The target is the tRNA-binding domain of the phenylalanine--tRNA ligase beta subunit from Anaplasma marginale.

Target sequence: GQDPAPFVVARVGAVKPHPSADKLKVCEVFDGADHMQVVCGASNVREGMLSVLARCGAVMPNGGPTIVEAVLRGVKSHGMLCSADELGVQGWRAQDSGILDLPSSDYEVGDSFF

Starting minibinder: DEARERIRRLVEEIKSEEGLEEIHRRHGVGMNRLRVQLDILLDAAENGAQMAYAEEIAAFFERLLAQ

Predicted complex (target, then binder):
């Protein structure tokens, strides 16, 4: 194994409704090296968005189980898209209930977020 | 079994968008994470799916609710 950055700037590609869960979307996510499928429950997820991916193996700063590959009603998910609150960051959309929506002028896909 | 019943009771305690929003407000856990992890708990309660991971998630939610 290798020890990749657990939180990485990632681009959301295709976003499709989850076939069996009204509140979830099935997203393609590119982390700078690989395309992967991520199931997301954020209301603000959209194609083209730049956000932060917690990779499988990531330990969340605010606690809880390590992020692992999971199955959501028959659909595999290979990570989690993060909100500002979960990462303890201030100054953008910190009170928004959605995932981080990063300005592409300031971030590059594949960079470690921290 | 006993683990599924524990999870079912936990899900009933927090099952609603309002319940998740309260956890989000009080503890700073993102709504995306809460929705996904609650769905895993629901599937565990209903179908016995992914029980080991579901029990870890349940312990997390139980700790938050106890605070």
């Amino acid at each position: 194994g290798q020890d990749p950055a657990p939180f990485v700037v990632a681009r959301v590609g295709a976003v499709k409704p989850h076939p069996s869960a009204d509140k979830l979307k099935v997203c393609e996510v590119f982390d700078g090296a690989d395309h992967m499928q991520v199931v997301c429950g954020a209301s603000n997820v959209r194609e083209g968005m730049l956000s932060v991916l917690a990779r499988c193996g990531a330990v969340m700063p605010n606690g809880g189980p390590t992020i692992v590959e999971a199955v959501l009603r028959g659909v595999k998910s290979h990570g989690m898209l993060c909100s500002a609150d979960e990462l303890g960051v201030q100054g953008w959309r910190a009170q928004d209930s959605g995932i981080l929506d990063l300005p592409s002028s300031d971030y590059e896909v594949g960079d470690s977020f921290f | 079994d006993e683990a599924r019943e524990r999870i079912r009771r936990l899900v009933e305690e927090i099952k609603s968008e309002e319940g998740l929003e309260e956890i989000h407000r009080r503890h700073g856990v993102g709504m995306n994470r809460l929705r996904v992890q609650l769905d895993i708990l629901l599937d565990a309660a209903e179908n016995g799916a992914q029980m080991a991971y579901a029990e870890e998630i349940a312990a997390f939610f139980e700790r938050l609710l106890a605070q």

All structures and binding effects described here are computed predictions, not measurements.

## Trial 1: I40Q

Problem: Ile40, on the binder's third helix, rests against target Leu72. What does I40Q do to binding?

Solution: Predicted binding is about the same, so the starting design remains the running best. Gln40 still meets Leu72, probably because its methylene groups can stand in for isoleucine's nonpolar surface.

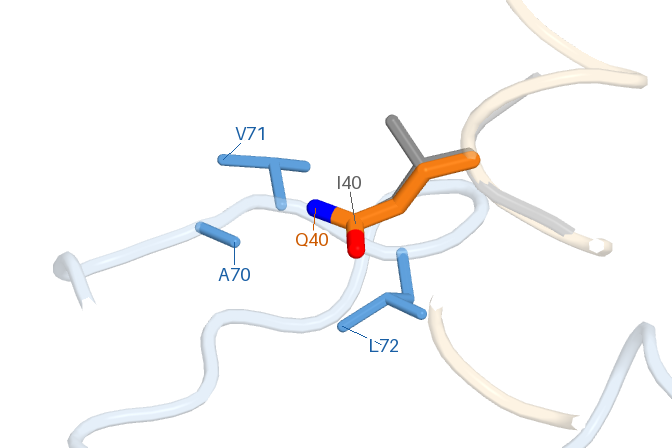
I40Q is shown with the old side chain in gray, the new one in orange, and target Ala70, Val71 and Leu72 in blue. The close-ups each come from a single predicted structure, whose polar contacts are dashed; the text follows the consensus of the predictions, so the two can differ.

## Trial 2: N32V and R35S

Problem: On binder helix 3, Asn32 lies against target Cys40, Gly41, Ala42 and Ile99 and hydrogen-bonds to the backbone of Gly41 and Leu81. Binder Arg35 also bonds to Gly41's backbone. How do N32V and R35S fare together?

Solution: The pair is predicted to weaken binding greatly and is dropped. Val32 touches target Ala42, Gly98 and Ile99, but its side chain cannot hydrogen-bond, and Ser35 hardly reaches the target. The lost backbone bonds are a likely cause, though neither change can be blamed alone.

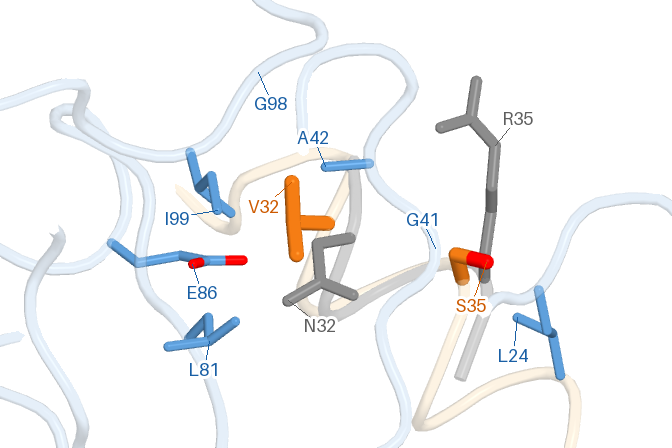
N32V and R35S are shown near target Gly41, Ala42, Leu81 and Ile99.

## Trial 3: V36M and F60L

Problem: Binder Val36, on helix 3, touches target Leu72, while Phe60, on helix 4, covers the target's Gly63, Gly64 and Pro65 loop. What follows from V36M with F60L?

Solution: This variant is predicted to bind far more weakly and is set aside. It cannot be placed reliably on the target, so no contacts explain the loss.

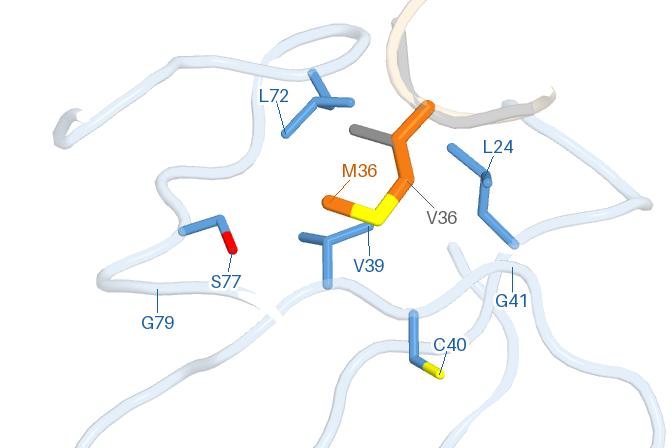
V36M is shown near target Val39, Cys40 and Leu72.

## Trial 4: R33D

Problem: Arg33, on binder helix 3, lies against target Met60 and Met80, forms a salt bridge with Glu86, and hydrogen-bonds to Asn62 and the Gly63 backbone. What does R33D do?

Solution: It is expected to hurt badly, so arginine stays. Asp33 still touches Met80 but loses Met60 and both hydrogen bonds, and it puts a negative charge beside Glu86. Short reach and repulsion probably both contribute.

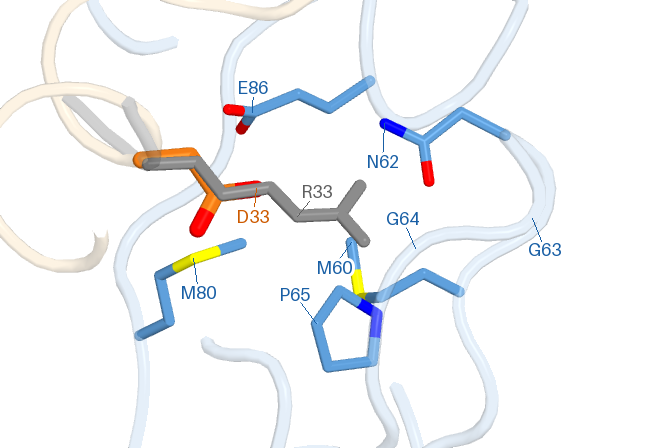
R33D is shown among target Met60, Asn62, Met80 and Glu86.

## Trial 5: H24A

Problem: His24, on binder helix 2, only grazes target Asp85 and Ser97. Does H24A matter?

Solution: Little difference in binding is predicted, and His24 is kept. Ala24 makes no lasting target contact, suggesting that the ring contributes little here.

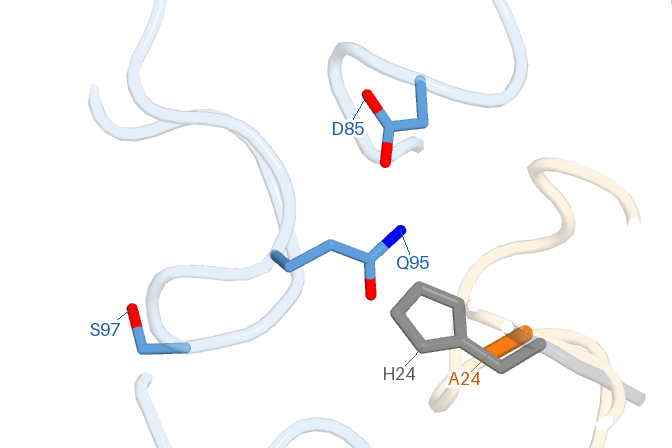
H24A is shown near target Asp85, Gln95 and Ser97.

## Trial 6: R33Y and F60E

Problem: Binder Arg33 spans target Met60, Asn62, Met80 and Glu86, and binder Phe60 lies over the loop from Gly63 to Pro65. What happens with R33Y and F60E?

Solution: Much weaker binding is predicted, and both are discarded. No trustworthy bound arrangement emerges, so the damage cannot be traced to particular contacts or to either change.

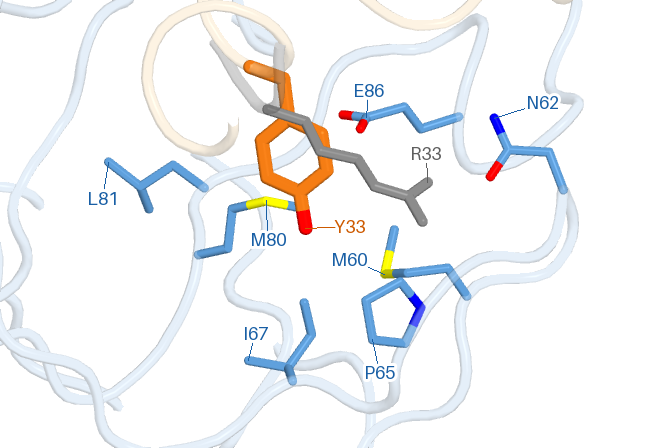
R33Y, laid onto the earlier design's pose, is shown near target Met60, Met80 and Glu86.

## Trial 7: I40N

Problem: Binder Ile40 leans on target Leu72. How does I40N, which brings an amide one carbon shorter than glutamine, compare with the running best?

Solution: It is predicted to weaken binding, so Ile40 stays. Asn40 still touches Leu72, and the contacts alone do not explain the result. Asparagine may offer less nonpolar surface than either isoleucine or glutamine, and it generally suits helices less well.

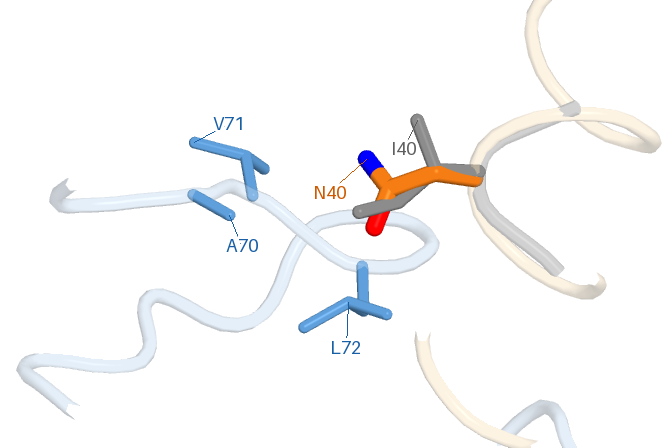
I40N is shown beside target Ala70, Val71 and Leu72.

## Trial 8: E56D

Problem: Glu56, on binder helix 4, sits against target Pro65. What comes of shortening it with E56D?

Solution: Binding is expected to stay much as it is, and Glu56 remains. Asp56 keeps both the charge and the Pro65 contact, so the extra length seems unimportant.

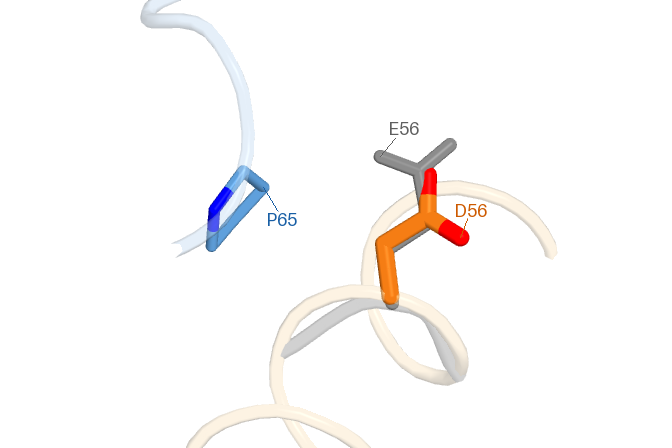
E56D is shown beside target Pro65.

## Trial 9: D39I

Problem: Asp39, on binder helix 3, touches target Leu24, Leu72 and Arg73, forming a salt bridge with the last. What is the effect of D39I?

Solution: The change is expected to help and joins the running best. Ile39 lies against Leu72 and Arg73, while binder Asp43 takes up a salt bridge with Arg73 and a hydrogen bond to its backbone. A nonpolar residue probably suits the spot beside Leu72, with the charge pairing supplied one helical turn away.

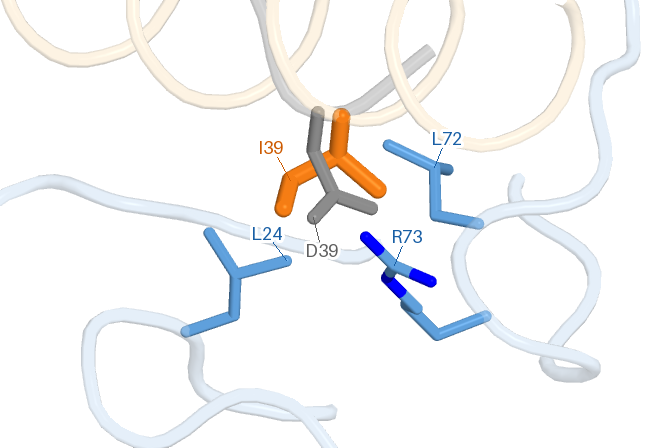
D39I is shown with target Leu24, Leu72 and Arg73.

## Trial 10: Q37H

Problem: Gln37, on binder helix 3, just brushes target Pro65. Does Q37H make a difference?

Solution: No clear shift in binding is predicted, and the change is not kept. His37 only skims target Pro65 and Met80, which suggests a peripheral position.

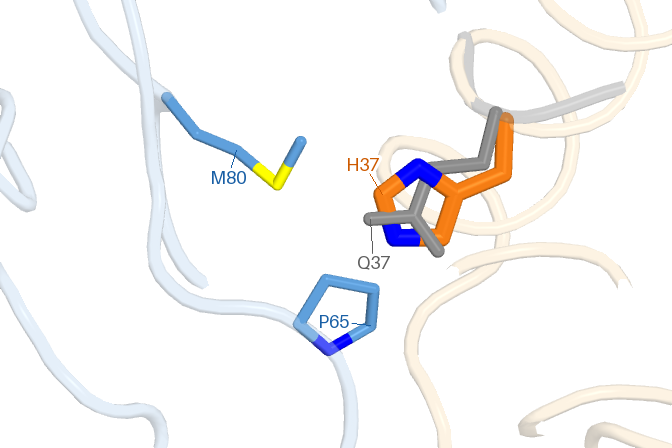
Q37H is shown near target Pro65 and Met80.

## Trial 11: R33M and I39D

Problem: Binder Arg33 contacts target Met60, Asn62, Gly63, Met80 and Glu86, and binder Ile39 meets Leu72 and Arg73. What do R33M and I39D do together?

Solution: They are predicted to weaken binding sharply and are rejected. Met33 keeps Met80 and Glu86 but loses the other three. Asp39 regains its salt bridge, while binder Asp43 loses its bond to the Arg73 backbone. Undoing the helpful D39I probably contributes, but this trial cannot separate the two changes.

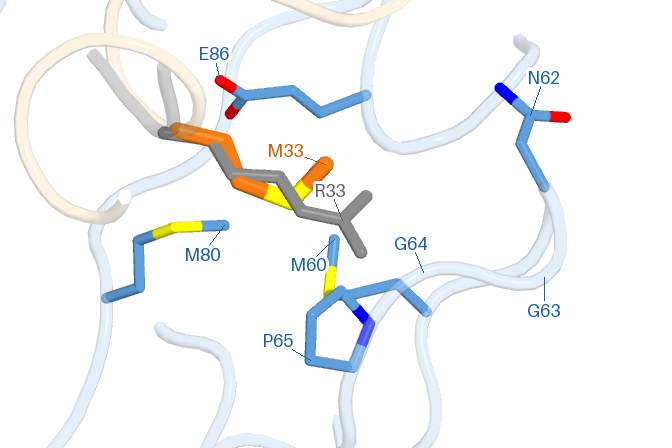
R33M is shown among target Met60, Asn62, Met80 and Glu86.

## Trial 12: N32D

Problem: Binder Asn32 hydrogen-bonds to the backbone of target Gly41 and Leu81. How does the similarly shaped replacement N32D fare?

Solution: The variant is predicted to bind more weakly and is dropped. Asp32 fits against the same target residues but makes neither bond. Aspartate's side chain cannot donate a hydrogen bond, which this stretch of backbone seems to want.

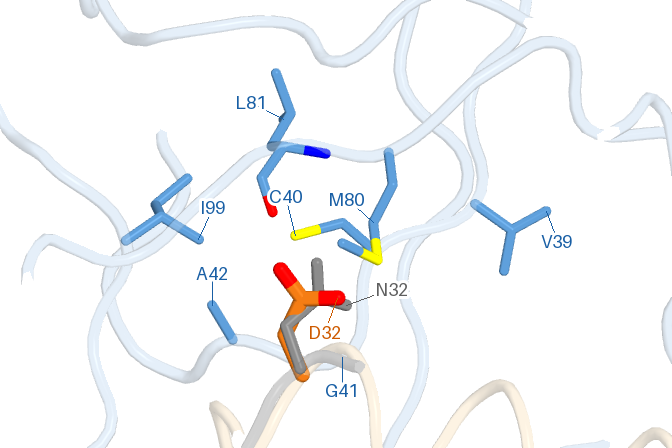
N32D is shown near target Cys40, Gly41, Ala42 and Leu81.

## Trial 13: G28N and R33N

Problem: Gly28, in a binder loop, lightly touches target Asn62, Asp85 and Glu86, while binder Arg33 reaches from Met80 and Glu86 to Met60, Asn62 and Gly63. What results from G28N with R33N?

Solution: The pair is expected to hurt, and neither is carried forward. Asn28 only grazes Asp85, and Asn33 retains just Met80 and Glu86. Shorter reach at position 33 may be responsible, though losing a flexible loop glycine could matter too.

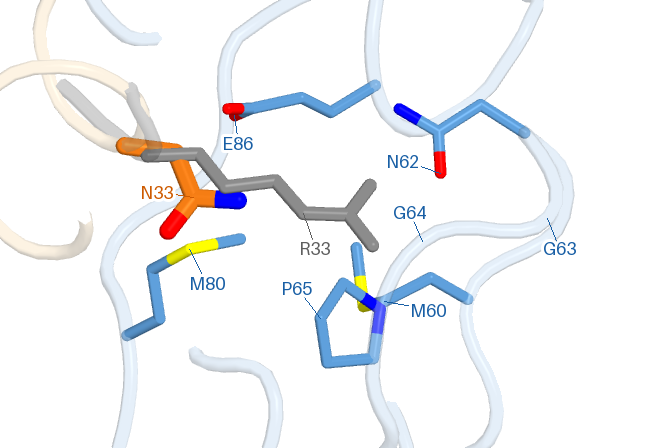
R33N is shown with target Met60, Asn62, Met80 and Glu86.

## Trial 14: R33M

Problem: Binder Arg33 rests on target Met60, Met80 and Glu86 and bonds to Asn62 and Gly63. What does R33M do alone?

Solution: Predicted binding is essentially unchanged, and Arg33 stays. Met33 lies against target Met60, Pro65, Met80 and Glu86, and its backbone bonds to Glu86. A long, flexible side chain apparently serves without a positive charge. The loss in trial 11 therefore points to I39D or to the combination.

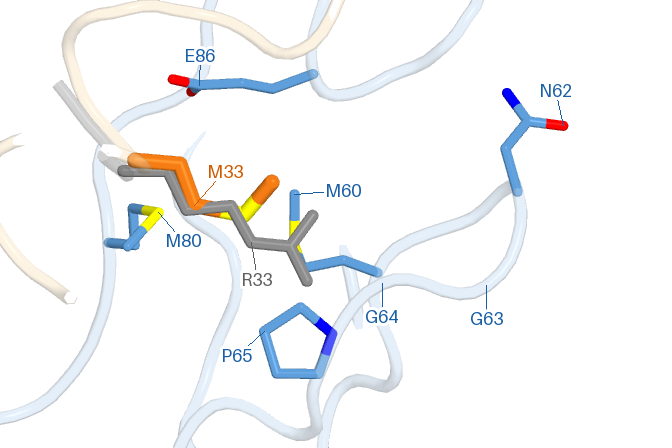
R33M is shown near target Met60, Pro65, Met80 and Glu86.

## Trial 15: N32S

Problem: Binder Asn32 sits among target Cys40, Gly41, Ala42 and Ile99, bonding to the Gly41 and Leu81 backbone. What happens when N32S shrinks it?

Solution: The design is predicted to bind more tightly and becomes the running best. Ser32 touches Gly41 and Ala42 and hydrogen-bonds to the backbone of both. Like asparagine, and unlike valine or aspartate, serine has a side-chain donor, and its compact hydroxyl may fit this loop more comfortably.

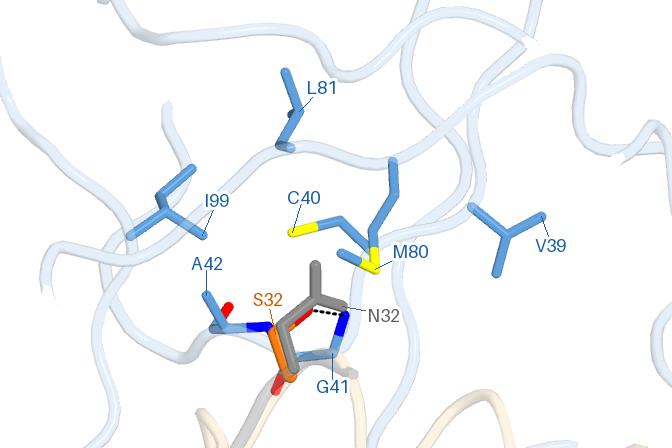
N32S is shown with target Gly41, Ala42, Leu81 and Ile99.

## Trial 16: Q37H

Problem: With Ser32 now in the binder, Gln37 still has only glancing contact with target Pro65. How does Q37H fare in this setting?

Solution: It is expected neither to help nor to hurt, so Gln37 remains. His37 likewise just brushes Pro65, and a new contact between binder Glu17 and target Lys23 brings no evident benefit.

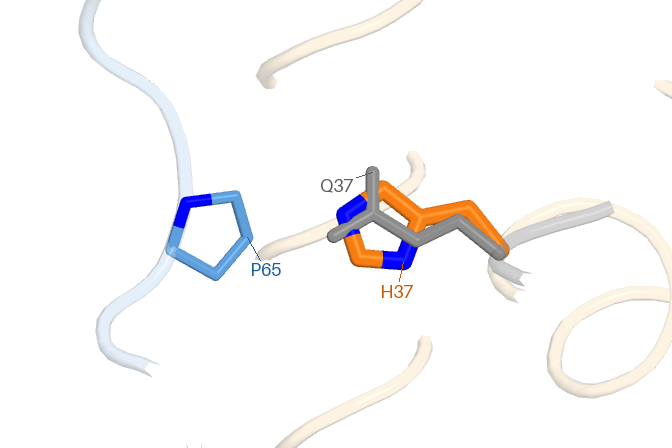
Q37H is shown beside target Pro65.

## Trial 17: G19R and I39A

Problem: Gly19, on binder helix 2, has no stable target contact, while binder Ile39 now touches target Leu24, Leu72 and Arg73. What do G19R and I39A bring?

Solution: Together they are predicted to strengthen binding, and both enter the running best. Arg19 makes no lasting target contact, and Ala39 keeps Leu72 and Arg73. Binder Glu17, Val36 and Leu42 gain contacts with target Lys23, Cys40 and Arg73, respectively. Alanine may let helix 3 settle closer, and replacing glycine may steady helix 2, but neither change is tested alone.

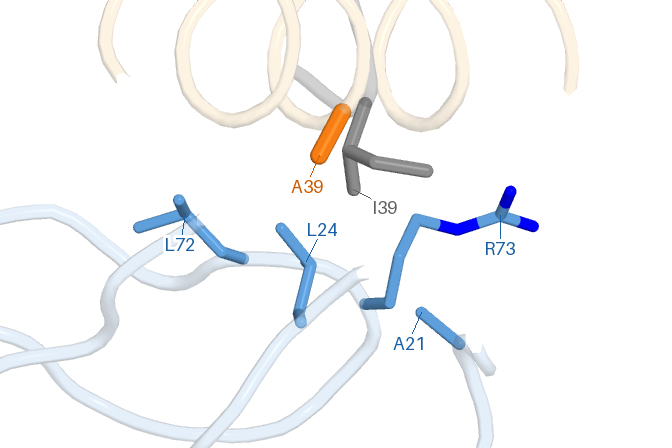
I39A is shown near target Ala21, Leu24, Leu72 and Arg73.

## Trial 18: E46K

Problem: Glu46, on binder helix 3, forms a salt bridge with target Arg73. What does E46K do?

Solution: Weaker binding is predicted, so Glu46 is retained. Lys46 places a positive charge near Arg73, probably turning attraction into repulsion. Binder Val36 and Leu42 lose their new contacts, and a salt bridge regained between binder Arg33 and target Glu86 apparently does not compensate.

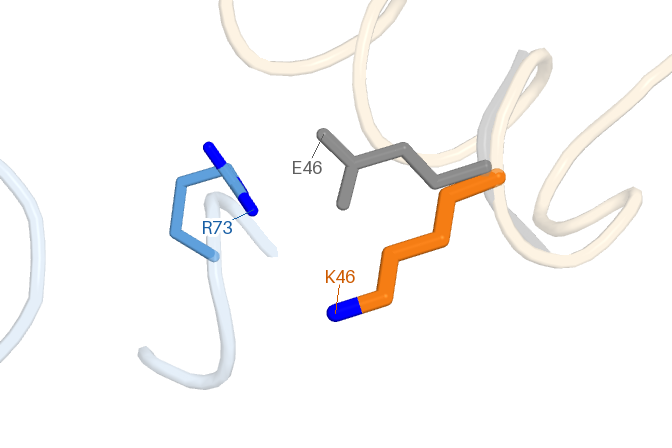
E46K is shown beside target Arg73.

## What the predictions favor

The overall best design, from trial 17, carries G19R, N32S and D39A relative to the start. It is predicted to bind far more tightly than the starting design, and its interface is modelled with confidence.

Final sequence: DEARERIRRLVEEIKSEERLEEIHRRHGVGMSRLRVQLAILLDAAENGAQMAYAEEIAAFFERLLAQ

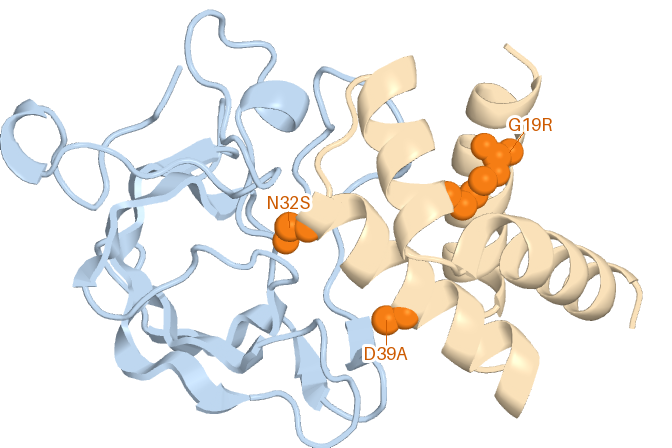
The final complex is shown with the target in pale blue, the binder in pale orange, and side chains that differ from the start as orange spheres.

Binder helix 3 carries most of the modelled interface. At position 32, the predictions favor a small hydrogen-bond donor facing the backbone of target Gly41 and Ala42. At 33, they favor a long, flexible side chain, arginine or methionine, that reaches target Met60 and Met80. Beside target Leu72, they favor alanine or isoleucine at 39 and isoleucine or glutamine at 40, while acidic residues at 43 and 46 pair with target Arg73.

Binder Arg35 bonds to target Gly41, binder Val36 meets Cys40 and Leu72, and the rings of binder Tyr53 and Phe60 cover the target loop around Pro65. Keeping these is prudent, although Tyr53 is never varied and the others change only in pairs.

The predictions argue against aspartate at binder positions 32, 33 and 39, asparagine at 40, and lysine at 46. More generally, they favor preserving hydrogen bonds to the target's backbone around Gly41 and keeping like charges away from its Glu86 and Arg73.